# Side-chain chemistry at the interface of a minibinder and a DUF1840 protein

An arginine projects from a strand of the DUF1840 domain-containing protein of *Uliginosibacterium* sp., offering a binder both a charged tip and a long stem to pack against. Nearby lie strand isoleucines and a loop bearing aspartates. This surface was the target of an 89-residue helical minibinder.

Target sequence: MLTTFTSKADADVIMFGDVASQILALLGKDPQDAQGILTLEQLPAALARLQQVAEQNRRESAVTAARVEDDEDERIHAHDTAVNLAQRIVPLQDMLRRALQAQTPVIWRNTGQRNG

Starting binder sequence: SKTLKEVARESFSGVSNAFDEAVRLIEDPGATEAQIEKAIRDFENAAANGRKALLKMVPPESQEVEELEIFAEVLGEEIAEKLEARRAQ

Folding the sequences together gives this model.
């Protein structure tokens, strides 16, 4: 399952549905909703929250990588996994910032099958 | 017997499904103008039907109605952009 974020001010942002659900829940949305909206009034708080989450993720990934010292494969895998969320948030942060500047909402839609 | 949340989800899904069909046809080189026009009307009808269903339960200024209208507006503008790009080819 993929989730597509759409804004008048930007190209679509597409991500895996499980990642999108985690992010949407952090933004106070119901992750069971197959589609929804971030209104213009909600964008400033959503941007602040995404920045907070991305920074916390980078901090946690650095700690995890440092603690997995005696297993080189596990250390490399843990670092790549932890950094991936912070990197995946950046395009959405950019979309929300440009949407706020343009004073337009952002919507999301799940695309494809929920199980597929 | 349907809840407001169920009606809202169905309304959003109806608009989203109609959007997907319209885009599929606009992006299909073999689709006729008549097929595309019907798909766009179906999208507009899905938005209108969703709004109508919600208005049986909540006033027009409610969050659910406002959000559906914004959702349909964003997707409708994307349809218009894709149609313009197709016609420029």
């Amino acid at each position: 399952m993929l989730t597509t974020f759409t804004s008048k001010a930007d190209a679509d942002v597409i991500m895996f549905g499980d990642v999108a659900s985690q992010i949407l829940a952090l933004l106070g949305k119901d992750p069971q909703d197959a589609q929804g909206i971030l209104t213009l009034e909600q964008l400033p708080a959503a941007l602040a929250r995404l920045q907070q989450v991305a920074e916390q993720n980078r901090r946690e990934s650095a700690v995890t990588a440092a603690r997995v010292e005696d297993d080189e494969d596990e250390r490399i895998h843990a670092h790549d996994t932890a950094v991936n969320l912070a990197q995946r948030i950046v395009p959405l942060q950019d979309m929300l910032r440009r949407a706020l500047q343009a004073q337009t909402p952002v919507i999301w839609r799940n695309t494809g099958q929920r199980n597929g | 017997s349907k809840t407001l949340k169920e009606v809202a989800r169905e309304s959003f899904s109806g608009v989203s499904n109609a959007f997907d069909e319209a885009v599929r046809l606009i992006e299909d080189p073999g689709a006729t103008e008549a097929q595309i026009e019907k798909a766009i009307r179906d999208f507009e009808n899905a938005a209108a039907n969703g709004r109508k269903a919600l208005l049986k339960m909540v006033p027009p200024e409610s969050q659910e109605v406002e959000e559906l209208e914004i959702f349909a507006e964003v997707l409708g503008e994307e349809i218009a952009e894709k149609l313009e790009a197709r016609r420029a080819q």

All structures and outcomes were computed rather than measured, with each effect drawn from a comparison of predicted interfaces.

On helix 1 of the starting binder, Lys5 and Arg9 formed salt bridges with target Asp30 and Asp33, Phe12 lay against target Gln35, and Ser16, Phe19 and Asp20 met the target arginine, Arg109. On helix 3, Glu67, Ile70, Phe71, Val74 and Leu75 covered the patch around target Ile37 and Ile107, while Glu73 and Glu77 paired with target Lys8. Each mutant was made from the running best, initially this design.

## The acidic loop and the helix 3 face

The Lys5Leu mutant, set against the running best, was a weaker predicted binder. Lysine had bridged to target Asp30 and Asp33, whereas leucine found no steady partner. A shorter, uncharged side chain presumably had little to offer this acidic loop.

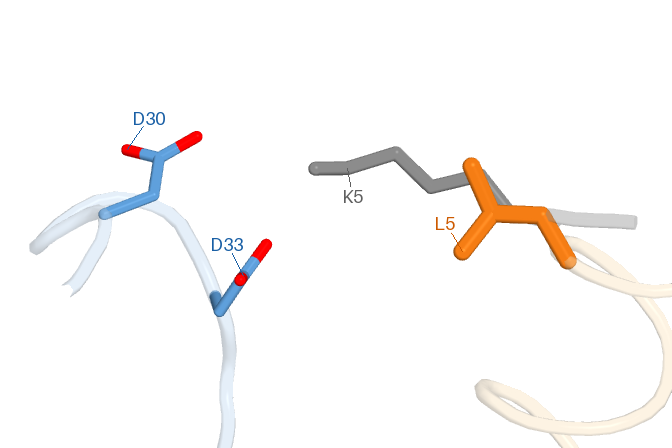
Lys5Leu beside target Asp30 and Asp33, with the old side chain in gray, the new one in orange and target residues in blue. The close-ups each come from a single predicted structure, whose polar contacts are dashed; the text follows the consensus of the predictions, so the two can differ.

Together, Ile70Arg, Val74Gly and Glu77Met severely compromised predicted affinity. Binder Ile70 had rested on target Ile37 and Pro105, Val74 on target Thr6 and Ile107, and Glu77 had paired with target Lys8. The mutant could not be placed reliably. Lost packing, a lost charge pair and a helix loosened by glycine were all plausible causes.

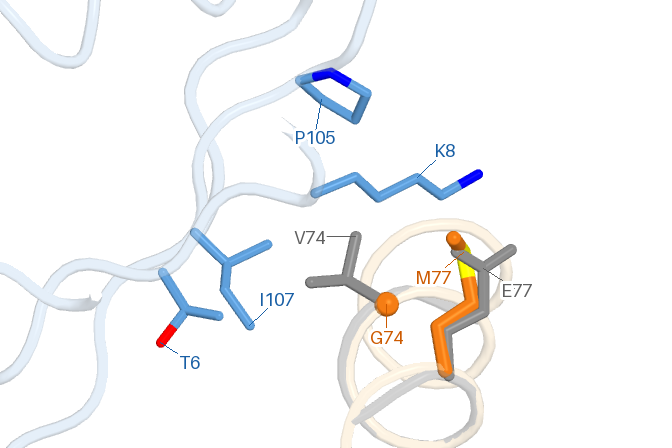
Val74Gly and Glu77Met, laid onto the earlier design's pose, near target Thr6, Lys8, Pro105 and Ile107.

The prediction for Arg9Met, Glu77Asn and Glu78Gln placed this mutant below the running best. It removed the charges that had paired binder Arg9 with the target's acidic loop and binder Glu77 with target Lys8, and its binding geometry was uncertain. Any relief of repulsion between binder Glu78 and target Asp12 apparently failed to compensate.

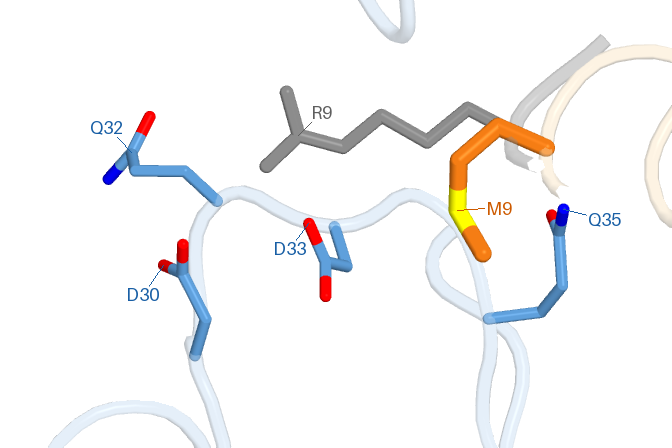
Arg9Met beside target Asp30, Gln32, Asp33 and Gln35.

For Arg9Ile alone, predicted binding was down. Isoleucine only grazed target Gln35, where arginine had bridged to target Asp30 and Asp33, and binder Lys5 also lost its bridge to target Asp33. The neighbouring basic side chains therefore seemed to hold the loop jointly.

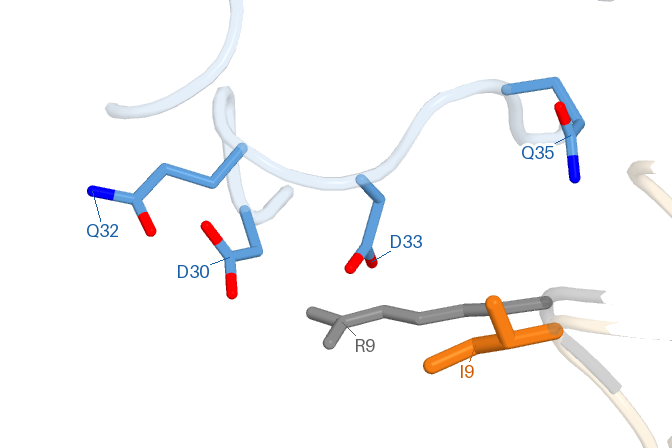
Arg9Ile with target Asp30, Gln32, Asp33 and Gln35.

## Around target Arg109

Ser16Leu made modelled binding little different and was not kept. A hydrogen bond to target Arg109 gave way to packing against that residue and target Gln35. Binder Glu67 gained contacts with target Lys29 and Gln42, and Ile70 with target Thr39, but binder Phe19, Phe71 and Leu75 left the arginine. These changes may have cancelled out.

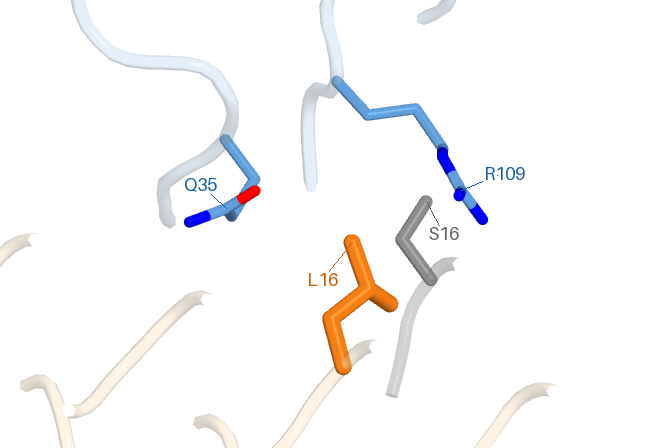
Ser16Leu beside target Gln35 and Arg109.

Asp20Glu was predicted to bind more tightly than the running best and was carried forward. The longer acid gave up the salt bridge to target Arg109 and scarcely reached it, and binder Ser16, Phe19 and Phe71 also lost contact there. Binder Glu67 gained a salt bridge to target Lys29 and a hydrogen bond to target Gln42, while binder Glu66 approached the like-charged target Glu41. Better seating of helix 3 may have helped, but Ser16Leu had produced the same Glu67 contacts without benefit, so the explanation remained incomplete.

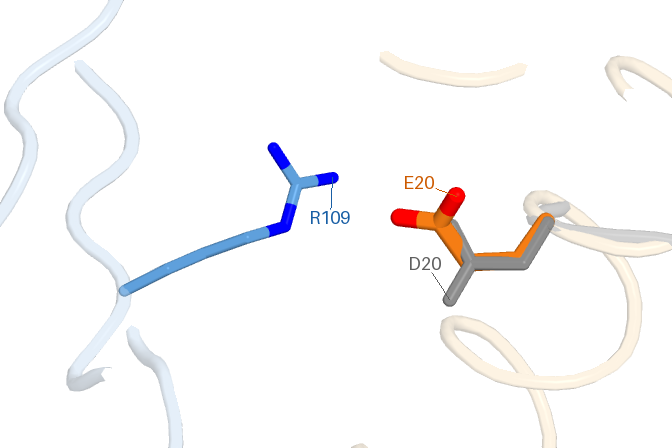
Asp20Glu near target Arg109, with the old binder laid onto the new pose.

## The target's Gln35 strand and its flanking loops

The mutant combining Phe12Met, Glu67Asp and Glu73Lys was a weaker predicted binder than the new running best. Binder Phe12 had by now spanned target Gln35, Gly36 and Ile37, but methionine reached only the glutamine. The shorter Asp67 stayed on target Ile37 yet lost target Lys29 and Gln42, and position 73 had no steady contact before or after. The hold on the acidic loop also loosened. Reduced coverage or reach could have been responsible.

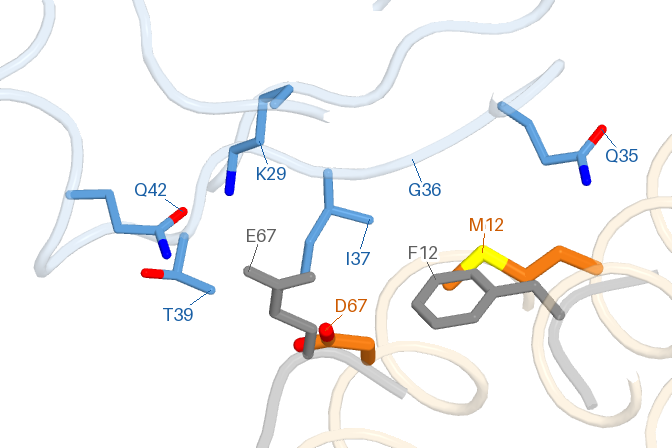
Glu67Asp and Phe12Met with target Lys29, Gln35, Gly36, Ile37, Thr39 and Gln42.

The Arg9His mutation greatly compromised predicted affinity. Histidine touched target Asp33 and hydrogen-bonded to it, but the salt bridges from position 9 disappeared, as did that between binder Lys5 and target Asp33. As with isoleucine, the likely deficit was a long, positively charged side chain, since histidine is shorter and mostly neutral.

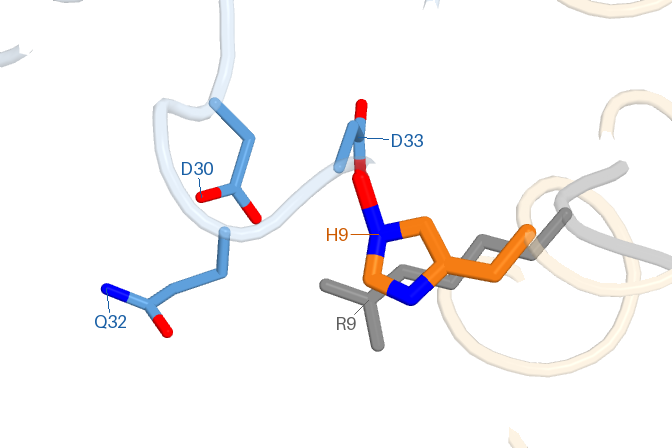
Arg9His beside target Asp30, Gln32 and Asp33.

Modelling of Phe12Ile, Gln63Glu and Ile70Phe placed the mutant far below the running best. Binder Phe12 had covered the target strand, Gln63 had brushed target Lys29 and Gln42, and Ile70 had sat against target Ile37, Thr39 and Pro105. No dependable arrangement emerged, so crowding by Phe70 and poorer coverage by Ile12 remained conjectures.

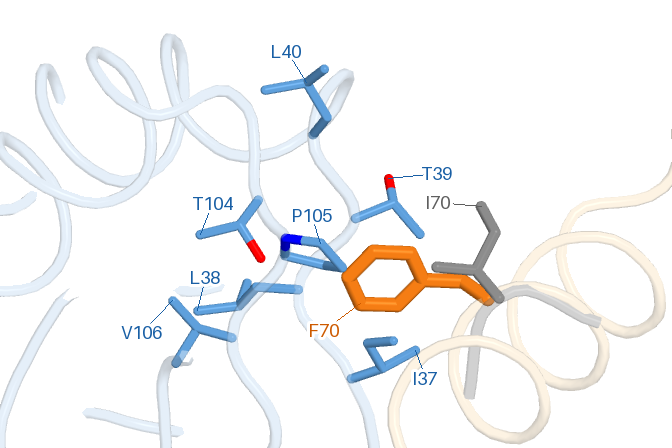
Ile70Phe, laid onto the earlier design's pose, among target residues including Ile37, Thr39 and Pro105.

With Ser13Arg, Glu44Arg and Pro59Asp, computed binding fell. Binder Ser13 had hydrogen-bonded to target Gln35, whereas arginine lay near the like charge of target Arg114. Binder positions 44, in helix 2, and 59, in a loop, had no steady target contact in either form. This pointed to position 13, although effects on the binder's fold could not be excluded.

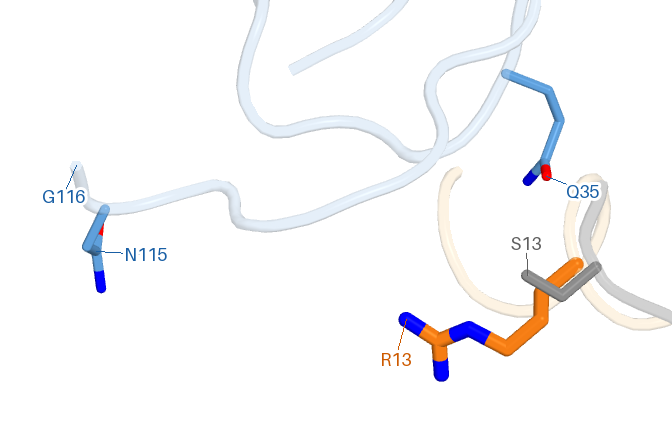
Ser13Arg with target Gln35, Asn115 and Gly116.

Glu66Lys made predicted binding much weaker. It removed a negative charge near target Glu41, which might have seemed helpful, but lysine found no lasting partner. Binder Glu67 lost target Lys29, Ile70 lost target Thr39 and Phe71 lost target Ile37, although Glu20 gained a bridge to target Arg109. The local contacts did not explain the loss, which may have reflected how helix 3 settled in this particular sequence.

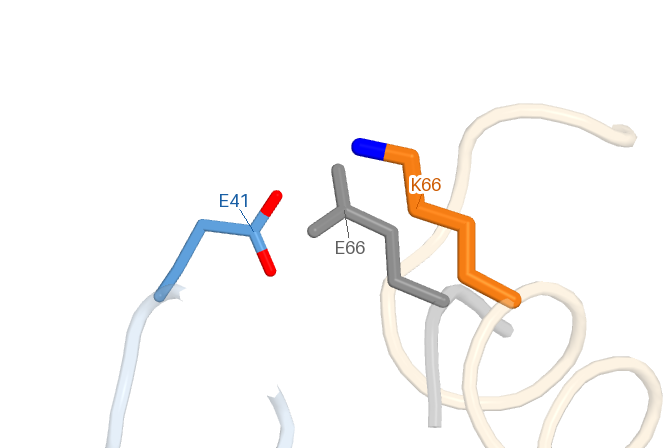
Glu66Lys beside target Glu41.

The mutant carrying Lys5His, Glu10Gln and Phe12Leu was expected to bind far more loosely than the running best. Binder His5 lost target Asp30 and Asp33, Leu12 retained only target Gln35, and position 10 remained without a steady partner. The binder shifted, gaining contacts with target Arg109 and Lys8 while its Arg9 lost the bridge to target Asp30 and its Glu67 that to target Lys29. The new contacts were apparently poor substitutes.

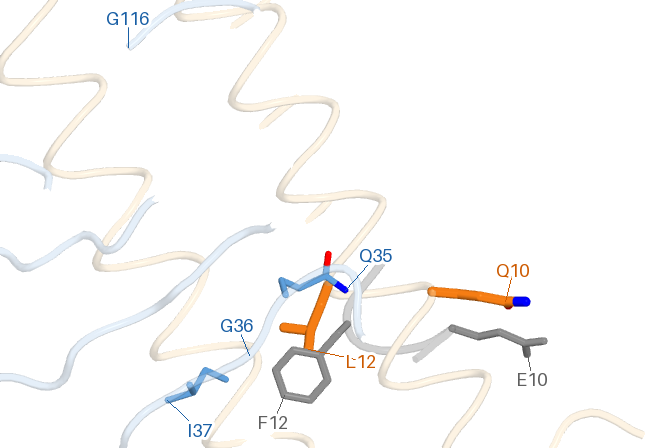
Phe12Leu and Glu10Gln with target Gln35, Gly36, Ile37 and Gly116.

## The patch around target Ile37 and Ile107

The Glu67Pro mutant, compared with the running best, was a far weaker predicted binder. Glutamate had linked target Lys29, Ile37 and Gln42, and the proline mutant had no trustworthy placement. Proline cannot supply those polar interactions and probably also disturbed helix 3.

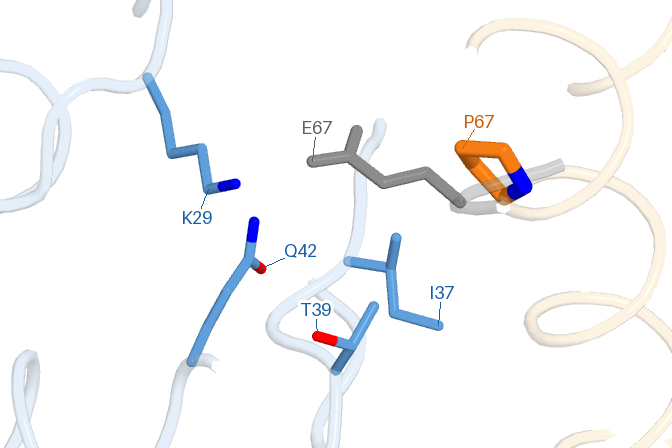
Glu67Pro near target Lys29, Ile37, Thr39 and Gln42.

The Leu75Arg mutation left predicted affinity about the same and was not retained. Arginine lay against target Ile107 as leucine had, despite bringing its charge close to target Arg109. Its aliphatic stem probably supplied enough nonpolar surface.

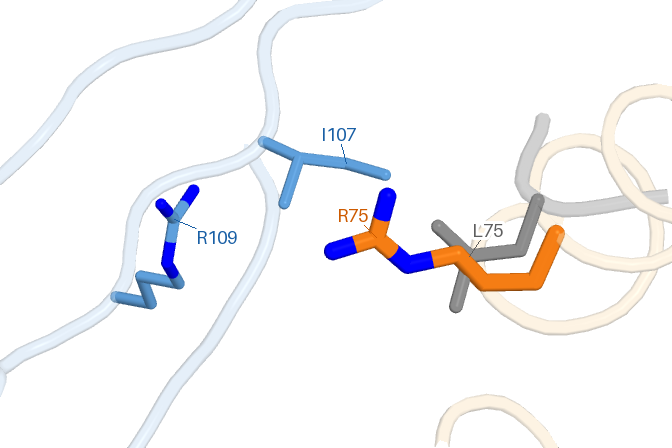
Leu75Arg beside target Ile107 and Arg109.

The prediction for Phe12Trp, Glu66Arg and Glu67Gly put this mutant far below the running best. It enlarged the ring on the target's Gln35 strand, reversed the charge near target Glu41 and deleted the side chain that had reached target Lys29 and Gln42. Any of these could have mattered, and the modelled complex was too uncertain to distinguish them.

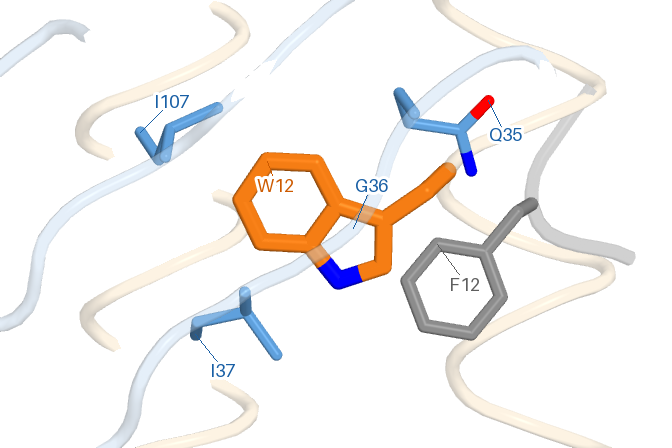
Phe12Trp with target Gln35, Gly36, Ile37 and Ile107.

For Phe71Tyr, predicted binding was essentially flat, and the running best stood. Either ring packed against target Gln35, Ile37 and Ile107, suggesting that the aromatic surface did the work and the hydroxyl was simply accommodated.

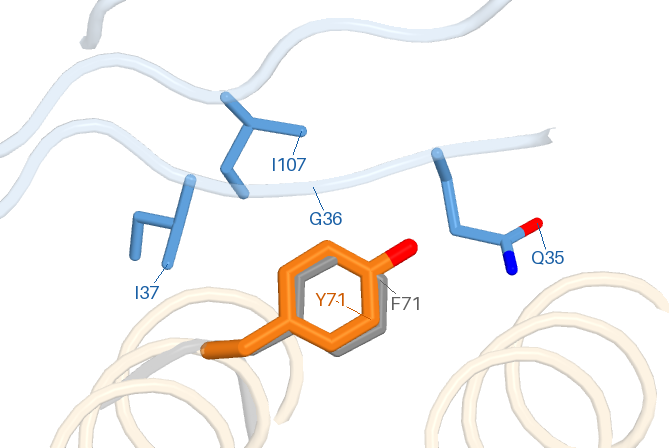
Phe71Tyr beside target Gln35, Gly36, Ile37 and Ile107.

Asn17Ser, Phe71Glu and Leu75Met together made computed binding much weaker. Binder Asn17 had lacked a steady contact, while Phe71 and Leu75 had both rested on target Ile107. The mutant's position could not be established. Because position 75 had tolerated even arginine, the likeliest cause was the exchange of a ring for a carboxylate against the target isoleucines, although this was not tested alone.

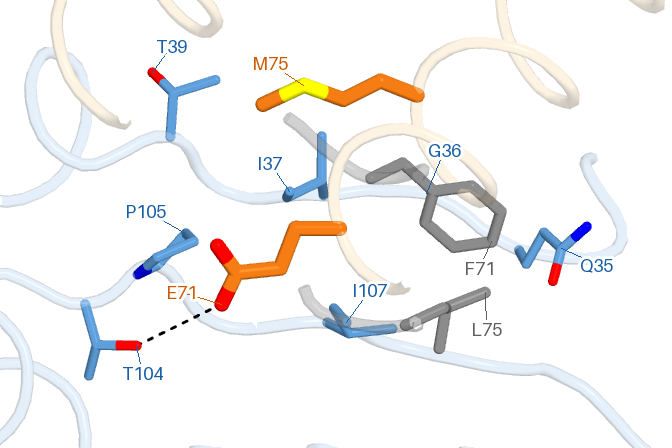
Phe71Glu and Leu75Met among target residues including Gln35, Ile37, Pro105 and Ile107.

The mutant combining Ser16Asp, Glu66Lys and Ile70Ala was predicted to bind far more tightly and became the running best. Binder Asp16 kept serine's packing against target Gln35 and added a salt bridge to target Arg109, while binder Ser13 gained a backbone hydrogen bond with target Gln35. Binder Lys66 only skimmed target Thr39, and the like-charge pairing with target Glu41 was gone. Ala70 gave up isoleucine's packing for glancing contact with target Ile37 and Thr39. The new bridge and reduced bulk may have let the helices settle more favorably, but no mutation could be credited individually. Glu66Lys had been strongly unfavorable alone, so its cost was either outweighed or altered by its companions.

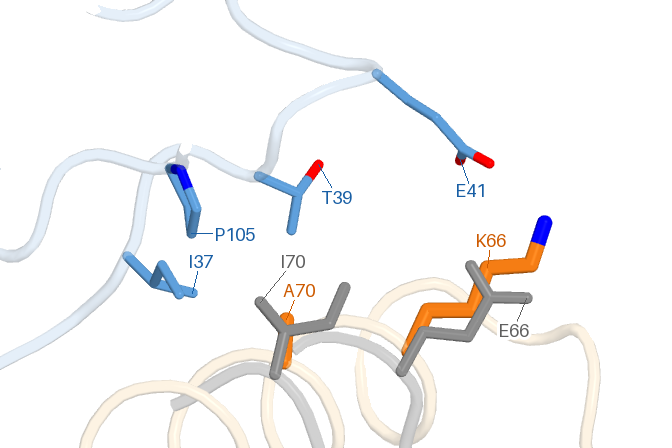
Ile70Ala and Glu66Lys with target Ile37, Thr39, Glu41 and Pro105.

## The interface as a whole

The best design overall carried Ser16Asp, Asp20Glu, Glu66Lys and Ile70Ala. Its interface was modelled with confidence, and its predicted binding was far better than that of the starting design.

Final binder sequence: SKTLKEVARESFSGVDNAFEEAVRLIEDPGATEAQIEKAIRDFENAAANGRKALLKMVPPESQEVKELEAFAEVLGEEIAEKLEARRAQ

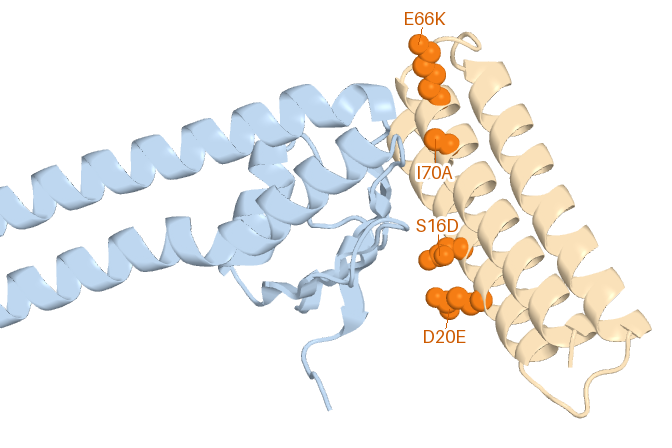
The whole final complex, with the target in pale blue, the binder in pale orange and side chains that differ from the start as orange spheres.

On binder helix 1, the predictions favored long basic side chains at positions 5 and 9, facing target Asp30 and Asp33, a preference supported by single mutations. Evidence from combined mutations favored phenylalanine at 12 along the target strand, serine at 13 beside target Gln35 and aspartate at 16 opposite target Arg109. Glutamate was preferred to aspartate at 20, despite making little contact.

On helix 3, they favored a glutamate at 67 reaching target Lys29 and Gln42, and either phenylalanine or tyrosine at 71 over target Ile37 and Ile107. The best design also had nonpolar packing from positions 74 and 75 against target Ile107, and acids at 77 and 81 paired with target Lys8. Alanine at 70 and lysine at 66 were favored only as a set with Asp16. The predictions argued against neutralizing positions 5 or 9, placing proline at 67 and reversing the charge at 66 alone. Less directly, they also argued against glycine in helix 3, larger residues at 70 and an acid at 71.